The target is a DUF1845 domain-containing protein from Vibrio.

Target sequence: MIEVSRVLELLLKGTHICQWAHPKAHKTITDEQQKIKMALSFHDLRLYQTERSGTYYVVYKNINSATGASIRKQQTEIHTALRPIVALIALISETTHSDSVITAGSEFSATRFSDHVTNSASATEKLNTICKHPSVKRKKNLSTISDKSRLVIDFMVRHGLIVLAHTEREIYQVTGRIDYIYATLNFLDERIDIVSQADSEQQQQGLF

Starting nanobody, numbered sequentially along the chain: EVQLVESGGGLVQAGGSLRLSCVASGIKRISLLMAWYRQPPGNERDWVATIILDDTTYADSVKGRFTVSRDNAKNTLYLQMNSLEPEDTATYYCWDFFRDIWGQGTLVTVSS

The two are predicted to dock like this:
């Protein structure tokens, strides 16, 4: 368990606190929830908890505030990278045997991921497409599957979507931030933007 | 009020093909995250395929033989099943992840 002041620092940076990525902070919020809610209310903030994984993060009551700039930047980065994030979620799920939909706490092996991509032409093509996305690509072109696999793993870590659970076995866990990804997809579905864009991509591929 | 209805099942010879449909009613459009499951006779329900946004994933046992797709204009999820094997015999269900609803299922029987 960590001090409330440390938890508040994480929350104000836009951190999504779940039991996999921030177990001590998550326990502190759960145990001291009223104290944390009171501290956040003095800053015109609300504590939000996701239903699927119980992940905590803060939202601003007034999004025009300059004090929310870090949170807004992080949200914008996720939304800009949504397509490659979803593609990576799908590609990682091909390496698991137990669940169709990856959720918070799901584990995968970086070694099995790399082996899967190496041994599947379909998976190789998916990885190549992901690595070309502006949110993912490096300035230097990568030529090997090993380098591209490391790039996308590091990308997922940077966005807080996975965390290293076992260093020697290179096992990663999916964090509670995936709830935000799924909530974003559900919200965009309601706005129809994603559906219209998918139809345009089919037409661009010449499916006539 | 919101319902998913599967159709297209039936009896087919090994090596044959079928296309299953899952039509949604009571909603404007099927969710961006949909899946197919199947339950072989006397067994547990197994995952078959998922579509999320533009990306598809498949269980190892059907990879290369089955294709999931959607038609937003018809509010329909499809499962194209080729090179069917007797082991594909099952009741097939569609699942809407965001709404957490299941269809009633459609039976597929693959004979030798």
């Amino acid at each position: 368990m960590i001090e409330v002041s440390r938890v508040l620092e994480l929350l104000l940076k836009g951190t999504h606190i779940c039991q996999w990525a921030h177990p001590k902070a998550h326990k502190t919020i759960t145990d001291e929830q009223q104290k944390i809610k009171m501290a956040l209310s003095f800053h015109d903030l609300r504590l939000y908890q996701t239903e699927r994984s119980g992940t905590y993060y803060v939202v601003y009551k007034n999004i025009n505030s300059a004090t929310g700039a870090s949170i807004r930047k992080q949200q914008t980065e996720i939304h800009t990278a949504l397509r490659p994030i979803v593609a990576l979620i799908a590609l990682i799920s091909e390496t698991t045997h137990s669940d169709s939909v990856i959720t918070a706490g799901s584990e995968f092996s970086a070694t099995r991921f790399s082996d899967h991509v190496t041994n599947s032409a379909s998976a190789t093509e998916k990885l190549n497409t992901i690595c070309k996305h502006p949110s993912v690509k490096r300035k230097k072109n990568l030529s090997t599957i090993s380098d591209k696999s490391r790039l996308v793993i590091d990308f997922m870590v940077r966005h807080g979507l996975i965390v290293l659970a076992h260093t020697e076995r290179e096992i990663y866990q999916v964090t509670g931030r995936i709830d935000y990804i799924y909530a974003t997809l559900n919200f965009l579905d309601e706005r129809i933007d994603i559906v219209s864009q998918a139809d345009s991509e089919q037409q661009q591929q010449g499916l006539f | 009020e919101v319902q998913l209805v599967e159709s297209g099942g039936g009896l087919v010879q090994a090596g044959g093909s079928l296309r299953l449909s899952c039509v949604a009613s009571g909603i404007k459009r099927i969710s961006l995250l949909m899946a197919w499951y199947r339950q072989p006779p006397g067994n547990e329900r197994d995952w078959v395929a998922t579509i999320i946004l533009d990306d598809t994933t498949y269980a190892d046992s059907v990879k290369g033989r089955f294709t999931v797709s959607r038609d937003n204009a018809k509010n329909t999820l499809y499962l194209q099943m080729n090179s069917l094997e007797p082991e594909d015999t099952a009741t097939y269900y569609c699942w809407d992840f965001f709404r957490d609803i299941w269809g009633q299922g459609t039976l597929v029987t693959v004979s030798s």

All structures and effects on binding described here are computed predictions, not measurements.

## Variant 1: position 29

R29M, in the binder's CDR1, scores above the starting design. Arg29 forms a salt bridge and a backbone hydrogen bond with the target's Asp189 and rests against Ile192, whereas methionine only grazes Asp189. These losses do not explain the improvement, which may come from elsewhere: the binder's Tyr37, Trp47 and Thr50 gain contacts with the target loop at Asp99 and Ser100. Met29 is carried forward.

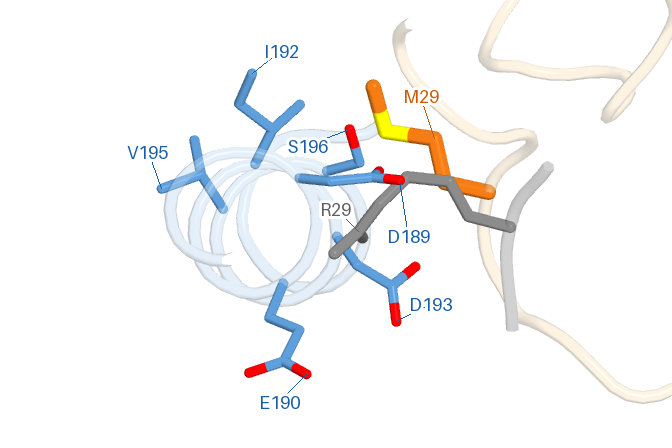
R29M near the target's Asp189 and Ile192, with the old side chain in gray, the new one in orange and target residues in blue. In every panel, a dashed line is a polar contact in that particular model; the text follows the consensus of the predictions, so the two can differ.

## Variant 2: positions 30 and 99

I30Y + R99N ranks far worse than the best design so far. In CDR1, Ile30 merely brushes the target's Asp189, while the larger tyrosine reaches Ile192. Position 99, in CDR3, makes no lasting contact as either residue. The binder's Trp95 gains the target's Val101, but Trp47 and Thr50 lose their packing against Asp99 and Ser100. A weaker hold on that loop may contribute, though neither change can be singled out.

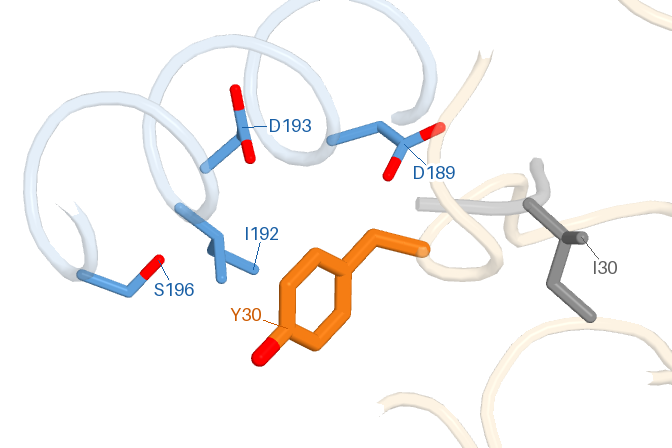
I30Y near the target's Asp189 and Ile192, with the old binder laid onto the new pose.

## Variant 3: positions 56 and 98

T56F + F98P brings a large predicted loss. Before the changes, the backbone of Thr56 in CDR2 hydrogen-bonds to the target's Lys126, and Phe98 in CDR3 lies against the target's Tyr182, Leu185 and Asn186. The variant cannot be placed reliably, so its contacts are unknown. Proline removes an aromatic ring and restricts the backbone, a plausible cause, but the added bulk at 56 could also matter.

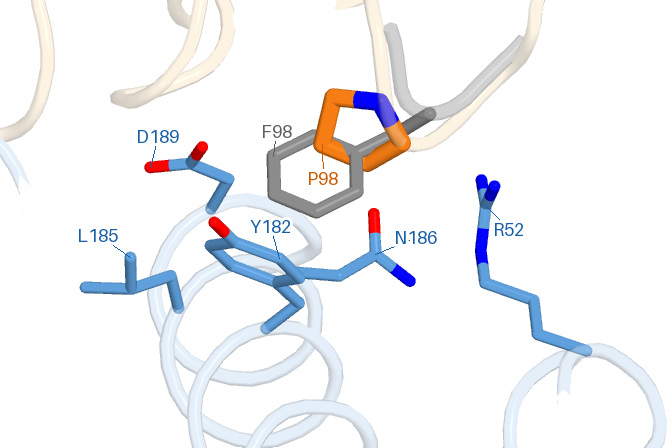
F98P, shown with the target's Tyr182, Leu185 and Asn186.

## Variant 4: positions 28 and 30

K28T + I30V, both in CDR1, scores below the best design so far. Lys28 hardly meets the target's Asp193, whereas threonine hydrogen-bonds to it and touches Ser196. Valine gives up the faint contact of Ile30 with Asp189, and the binder's Thr50 no longer packs against the target's Ser100. The new hydrogen bonding is not enough to improve the design, perhaps because exposed polar groups are already well satisfied by water.

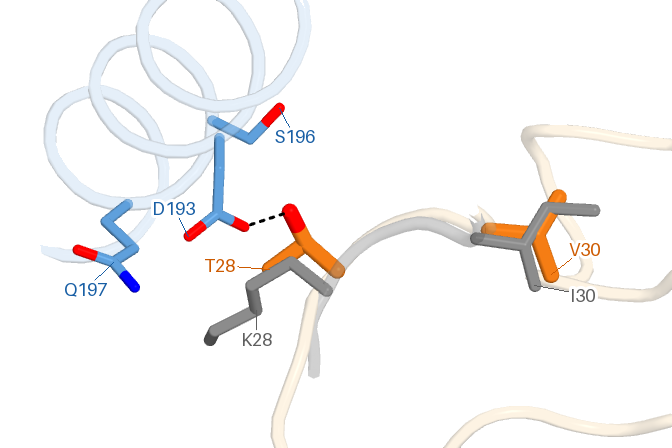
K28T + I30V, shown with the target's Asp193, Ser196 and Gln197.

## Variant 5: positions 30 and 31

With I30V + S31D, the design ranks far worse. Ile30 and Ser31 of CDR1 both sit at the fringe of the target's Asp189, and the variant has no dependable docked position. An aspartate this close to Asp189 could be repelled by it. That would fit a larger loss than in variant 4, which shares Val30, but the aspartate is not tested alone.

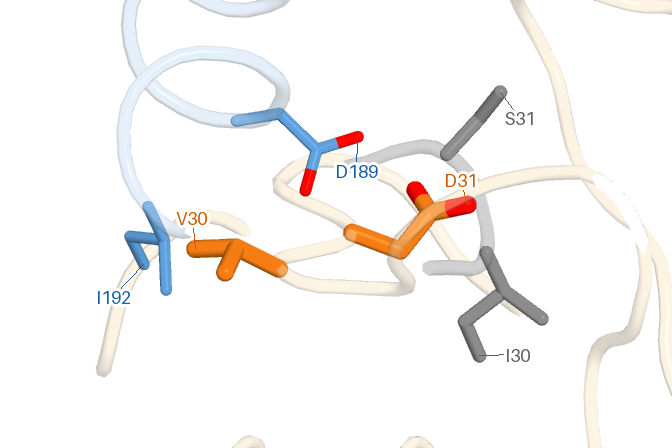
I30V + S31D near the target's Asp189 and Ile192.

## Variant 6: position 98

The single CDR3 change F98I produces a large predicted loss. Isoleucine keeps the contacts of Phe98 with the target's Tyr182 and Asn186 but misses Leu185. Although the binder's Leu53 gains contact with the target's Arg83, its Tyr37, Trp47 and Thr50 lose packing against the Asp99–Ser100 loop. Hydrophobicity alone seems insufficient here: a side chain branched close to the backbone may fit this helical surface poorly and unsettle the wider interface.

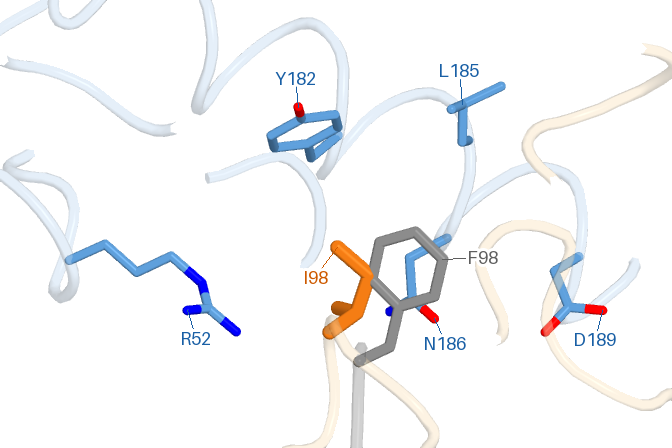
F98I beside the target's Tyr182, Leu185 and Asn186.

## Variant 7: positions 55 and 57

D55F + T57G, in CDR2, gives a predicted gain. Asp55 lies against the target's Ala87 and Ala90, which offer its charge no partner. Phenylalanine instead covers Arg83, Val86 and Ala87, probably a better match for this largely nonpolar stretch of helix. Glycine gives up most of the contact that Thr57 makes with Ala90 and Glu94.

The binder's Tyr58 backbone and Lys63 also gain hydrogen bonds to the target's Glu94 and His116, respectively, while Trp47 and Thr50 lose contacts with Asp99 and Ser100. The credit belongs to the pair of changes, and both join Met29 in the best design so far.

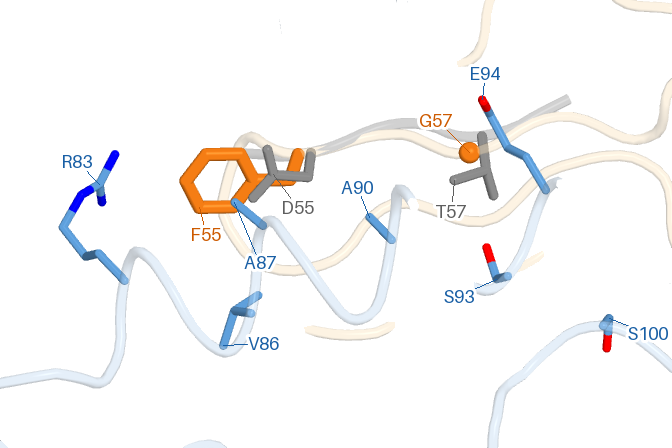
D55F + T57G along the target's Arg83, Val86, Ala87, Ala90 and Glu94.

## Variant 8: positions 29 and 97

M29R + F97G ranks about level with the best design so far and is not kept. Met29 by now rests against the target's Ile192, and arginine trades this for packing and a backbone hydrogen bond at Asp189. In CDR3, Phe97 lies against the target's Arg52, Val101 and Tyr182 and hydrogen-bonds to Arg52 through its backbone, all of which glycine loses. New contacts from the binder's Ile52 to the target's Tyr182 and Leu185 may compensate.

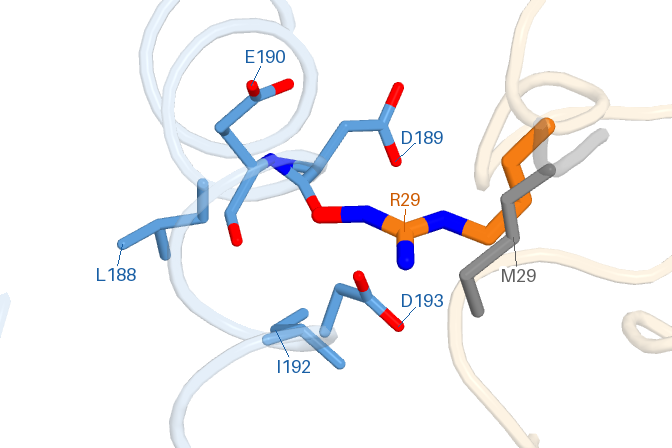
M29R near the target's Asp189 and Ile192.

## Variant 9: position 29

M29R on its own scores neither above nor below the best design so far. The arginine leaves the target's Ile192 and only skims Asp189 and Arg191, without restoring the original salt bridge. The advantage of methionine in variant 1 therefore seems to depend on the rest of the binder. The result also suggests that Arg29 is not masking a large cost of Gly97 in variant 8. Met29 stays.

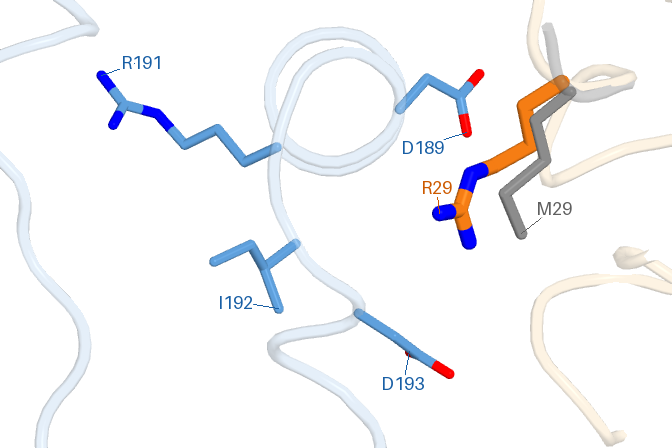
M29R, shown with the target's Asp189, Arg191 and Ile192.

## Variant 10: position 98

F98L leaves the ranking essentially unchanged. Like phenylalanine, leucine reaches the target's Tyr182, Leu185 and Asn186, so an aromatic ring appears dispensable. Both residues branch one carbon farther from the backbone than isoleucine, which may explain the contrast with variant 6, although CDR2 has changed in between. Phe98 is retained.

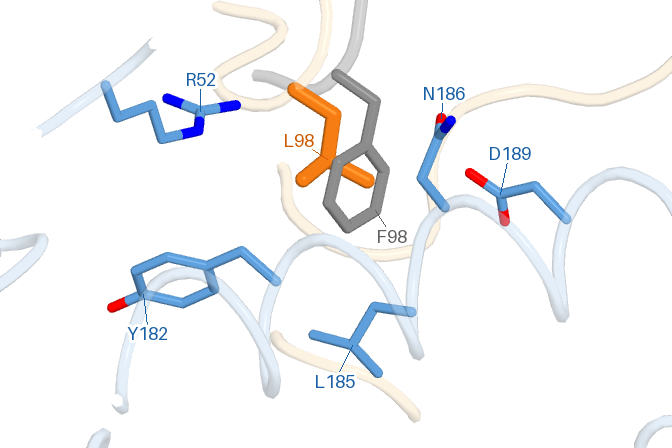
F98L beside the target's Tyr182, Leu185 and Asn186.

## Variant 11: positions 53 and 97

L53F + F97R scores far below the best design so far. In CDR2, Leu53 touches the target's Val86 and Leu185, while phenylalanine shifts to Leu185 and Leu188. Arg97 loses the contacts of Phe97 and brings a positive charge close to the target's Arg52, and the binder's Thr50 picks up Val101. Since glycine at 97 is tolerated, repulsion is a likelier cause than the missing ring, though Phe53 may share responsibility.

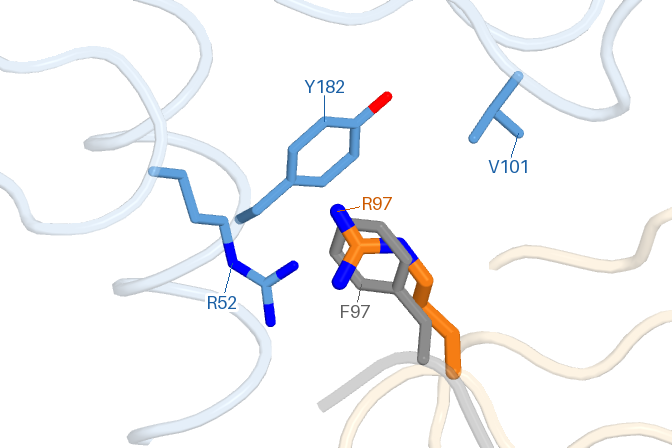
F97R, shown with the target's Arg52, Val101 and Tyr182.

## Variant 12: positions 55 and 98

A large predicted loss follows F55W + F98G. The changes affect separate patches on the target: Arg83, Val86 and Ala87 under Phe55, and Tyr182, Leu185 and Asn186 under Phe98. No trustworthy complex emerges to show new contacts. Removing the side chain at 98 would be expected to hurt, given its sensitivity to shape, but tryptophan might also be too bulky at 55.

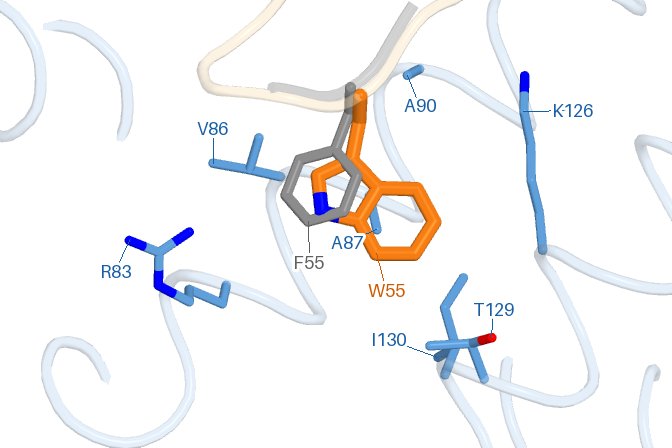
F55W near the target's Arg83, Val86, Ala87 and Ala90.

## Variant 13: position 97

F97P ranks worse than the best design so far. Proline keeps the backbone hydrogen bond to the target's Arg52 and the contact with Val101, but no longer packs against Arg52 or Tyr182. The binder's neighbouring Phe98 shifts from the target's Leu185 to Ala183, while Leu33 loses Val101 and Lys63 loses His116. Because glycine makes fewer contacts at no evident cost, the likely problem is proline's rigidity, which may reshape CDR3.

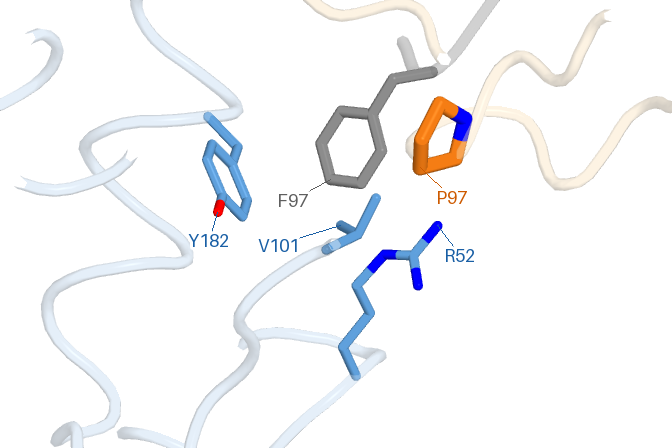
F97P, shown with the target's Arg52, Val101 and Tyr182.

## Variant 14: positions 50 and 55

T50I + F55I, both in CDR2, results in a predicted loss. Isoleucine at 50 firms up a marginal contact with the target's Val101, and the binder's Trp47 and Ile52 gain the target's Ser93 and Leu185, respectively. Isoleucine at 55 keeps Val86 and Ala87 but falls short of Arg83. Either that reduced coverage or the loss of threonine's hydroxyl could outweigh the added packing.

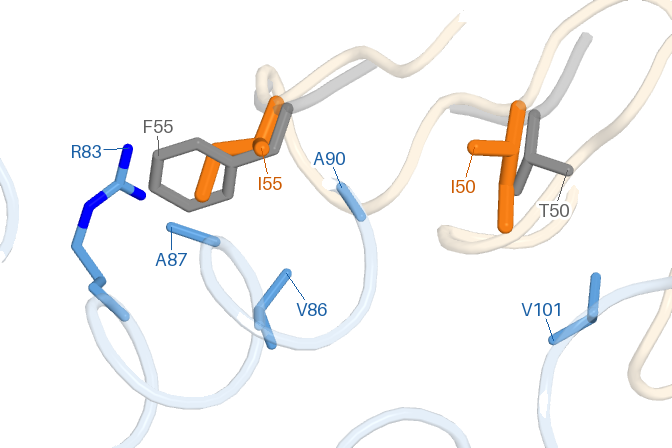
T50I + F55I, shown with the target's Arg83, Val86, Ala87 and Val101.

## Variant 15: positions 52 and 57

I52L + G57I scores on a par with the best design so far. In CDR2, leucine keeps the contact of Ile52 with the target's Val86 and adds Ile89. Isoleucine reaches across Ala90, Ser93 and Glu94, a surface that Gly57 leaves mostly bare. The binder's Phe55 gains Ala90, and Thr50 regains its hydrogen bond to the Ser100 backbone. However, Thr56 loses its bond to the target's Lys126, and Tyr58 and Lys63 lose their polar links to Glu94. Gains and losses may cancel, and the variant is set aside.

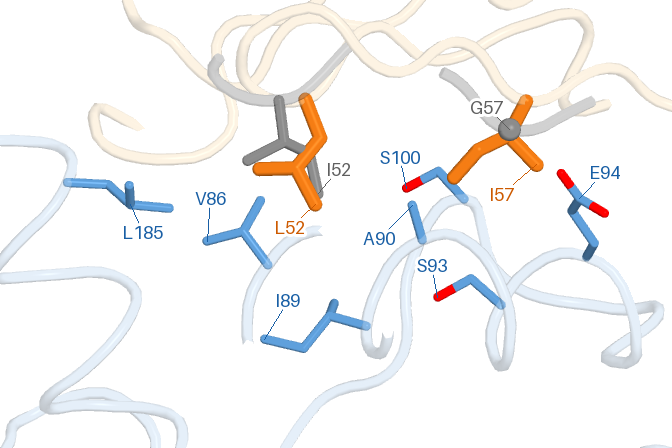
I52L + G57I along the target's Val86, Ile89, Ala90, Ser93 and Glu94.

## Variant 16: positions 32 and 57

L32F + G57I ranks better than the best design so far, and both changes are kept. In CDR1, Leu32 touches the target's Leu185 and Asp189, with a backbone hydrogen bond to the latter. Phenylalanine preserves these contacts and extends to Tyr182 and Asn186. Ile57 again covers Ala90, Ser93 and Glu94, with the same surrounding gains and losses as in variant 15. The binder also shifts on the target, and its Leu53 meets the target's Phe208.

The comparison with variant 15 points to the broader coverage of Phe32 as a likely source of the gain. This remains an inference, since the variants also differ at 52 and L32F is not tested alone.

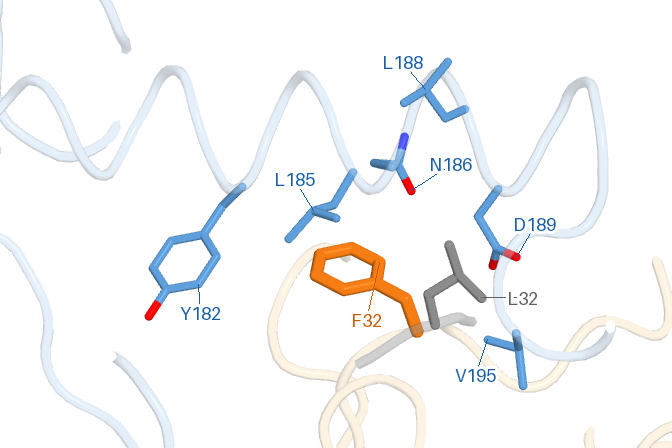
L32F beside the target's Tyr182, Leu185, Asn186 and Asp189.

## What the predictions favor

Variant 16 is the best design overall. It carries R29M + L32F + D55F + T57I relative to the start, scores far above that design and has a confidently predicted interface.

Final sequence: EVQLVESGGGLVQAGGSLRLSCVASGIKMISFLMAWYRQPPGNERDWVATIILDFTIYADSVKGRFTVSRDNAKNTLYLQMNSLEPEDTATYYCWDFFRDIWGQGTLVTVSS

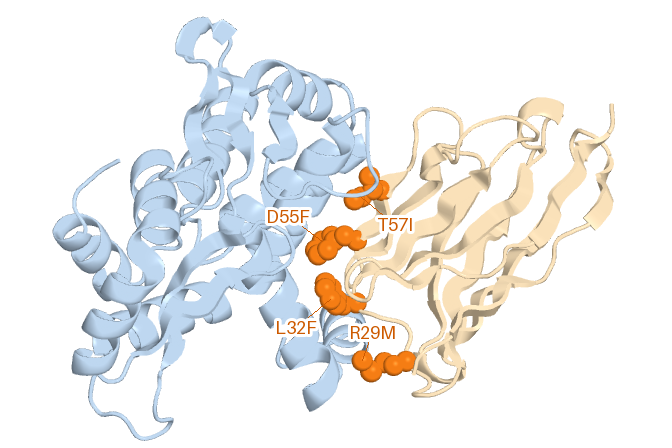
The final complex, with the target in pale blue, the binder in pale orange and the side chains that differ from the start as orange spheres.

The predictions favor hydrophobic coverage of two helical surfaces. Against the target's Tyr182 to Asp189, they favor phenylalanine at binder position 32 and phenylalanine or leucine at 98. Along the target's Arg83 to Glu94, they favor phenylalanine at 55, supported by aliphatic side chains at 52 and 53. Position 57 accepts glycine or isoleucine, and 29 appears permissive.

Polar contacts frame this packing in the final model. The binder's Tyr37 and Thr50 hydrogen-bond to the target's Ser100, with Trp47 alongside, while Asp54 pairs with the target's Arg83 and Asn72 bonds to Ser196. The binder's Leu33 and Phe97 both span the target's Val101 and Tyr182, although the ring at 97 seems replaceable.

The clearest changes to avoid are isoleucine at 98 and proline at 97. Paired changes also argue, less certainly, against glycine or proline at 98, a positive charge at 97 facing the target's Arg52, and a negative charge at 31 beside its Asp189.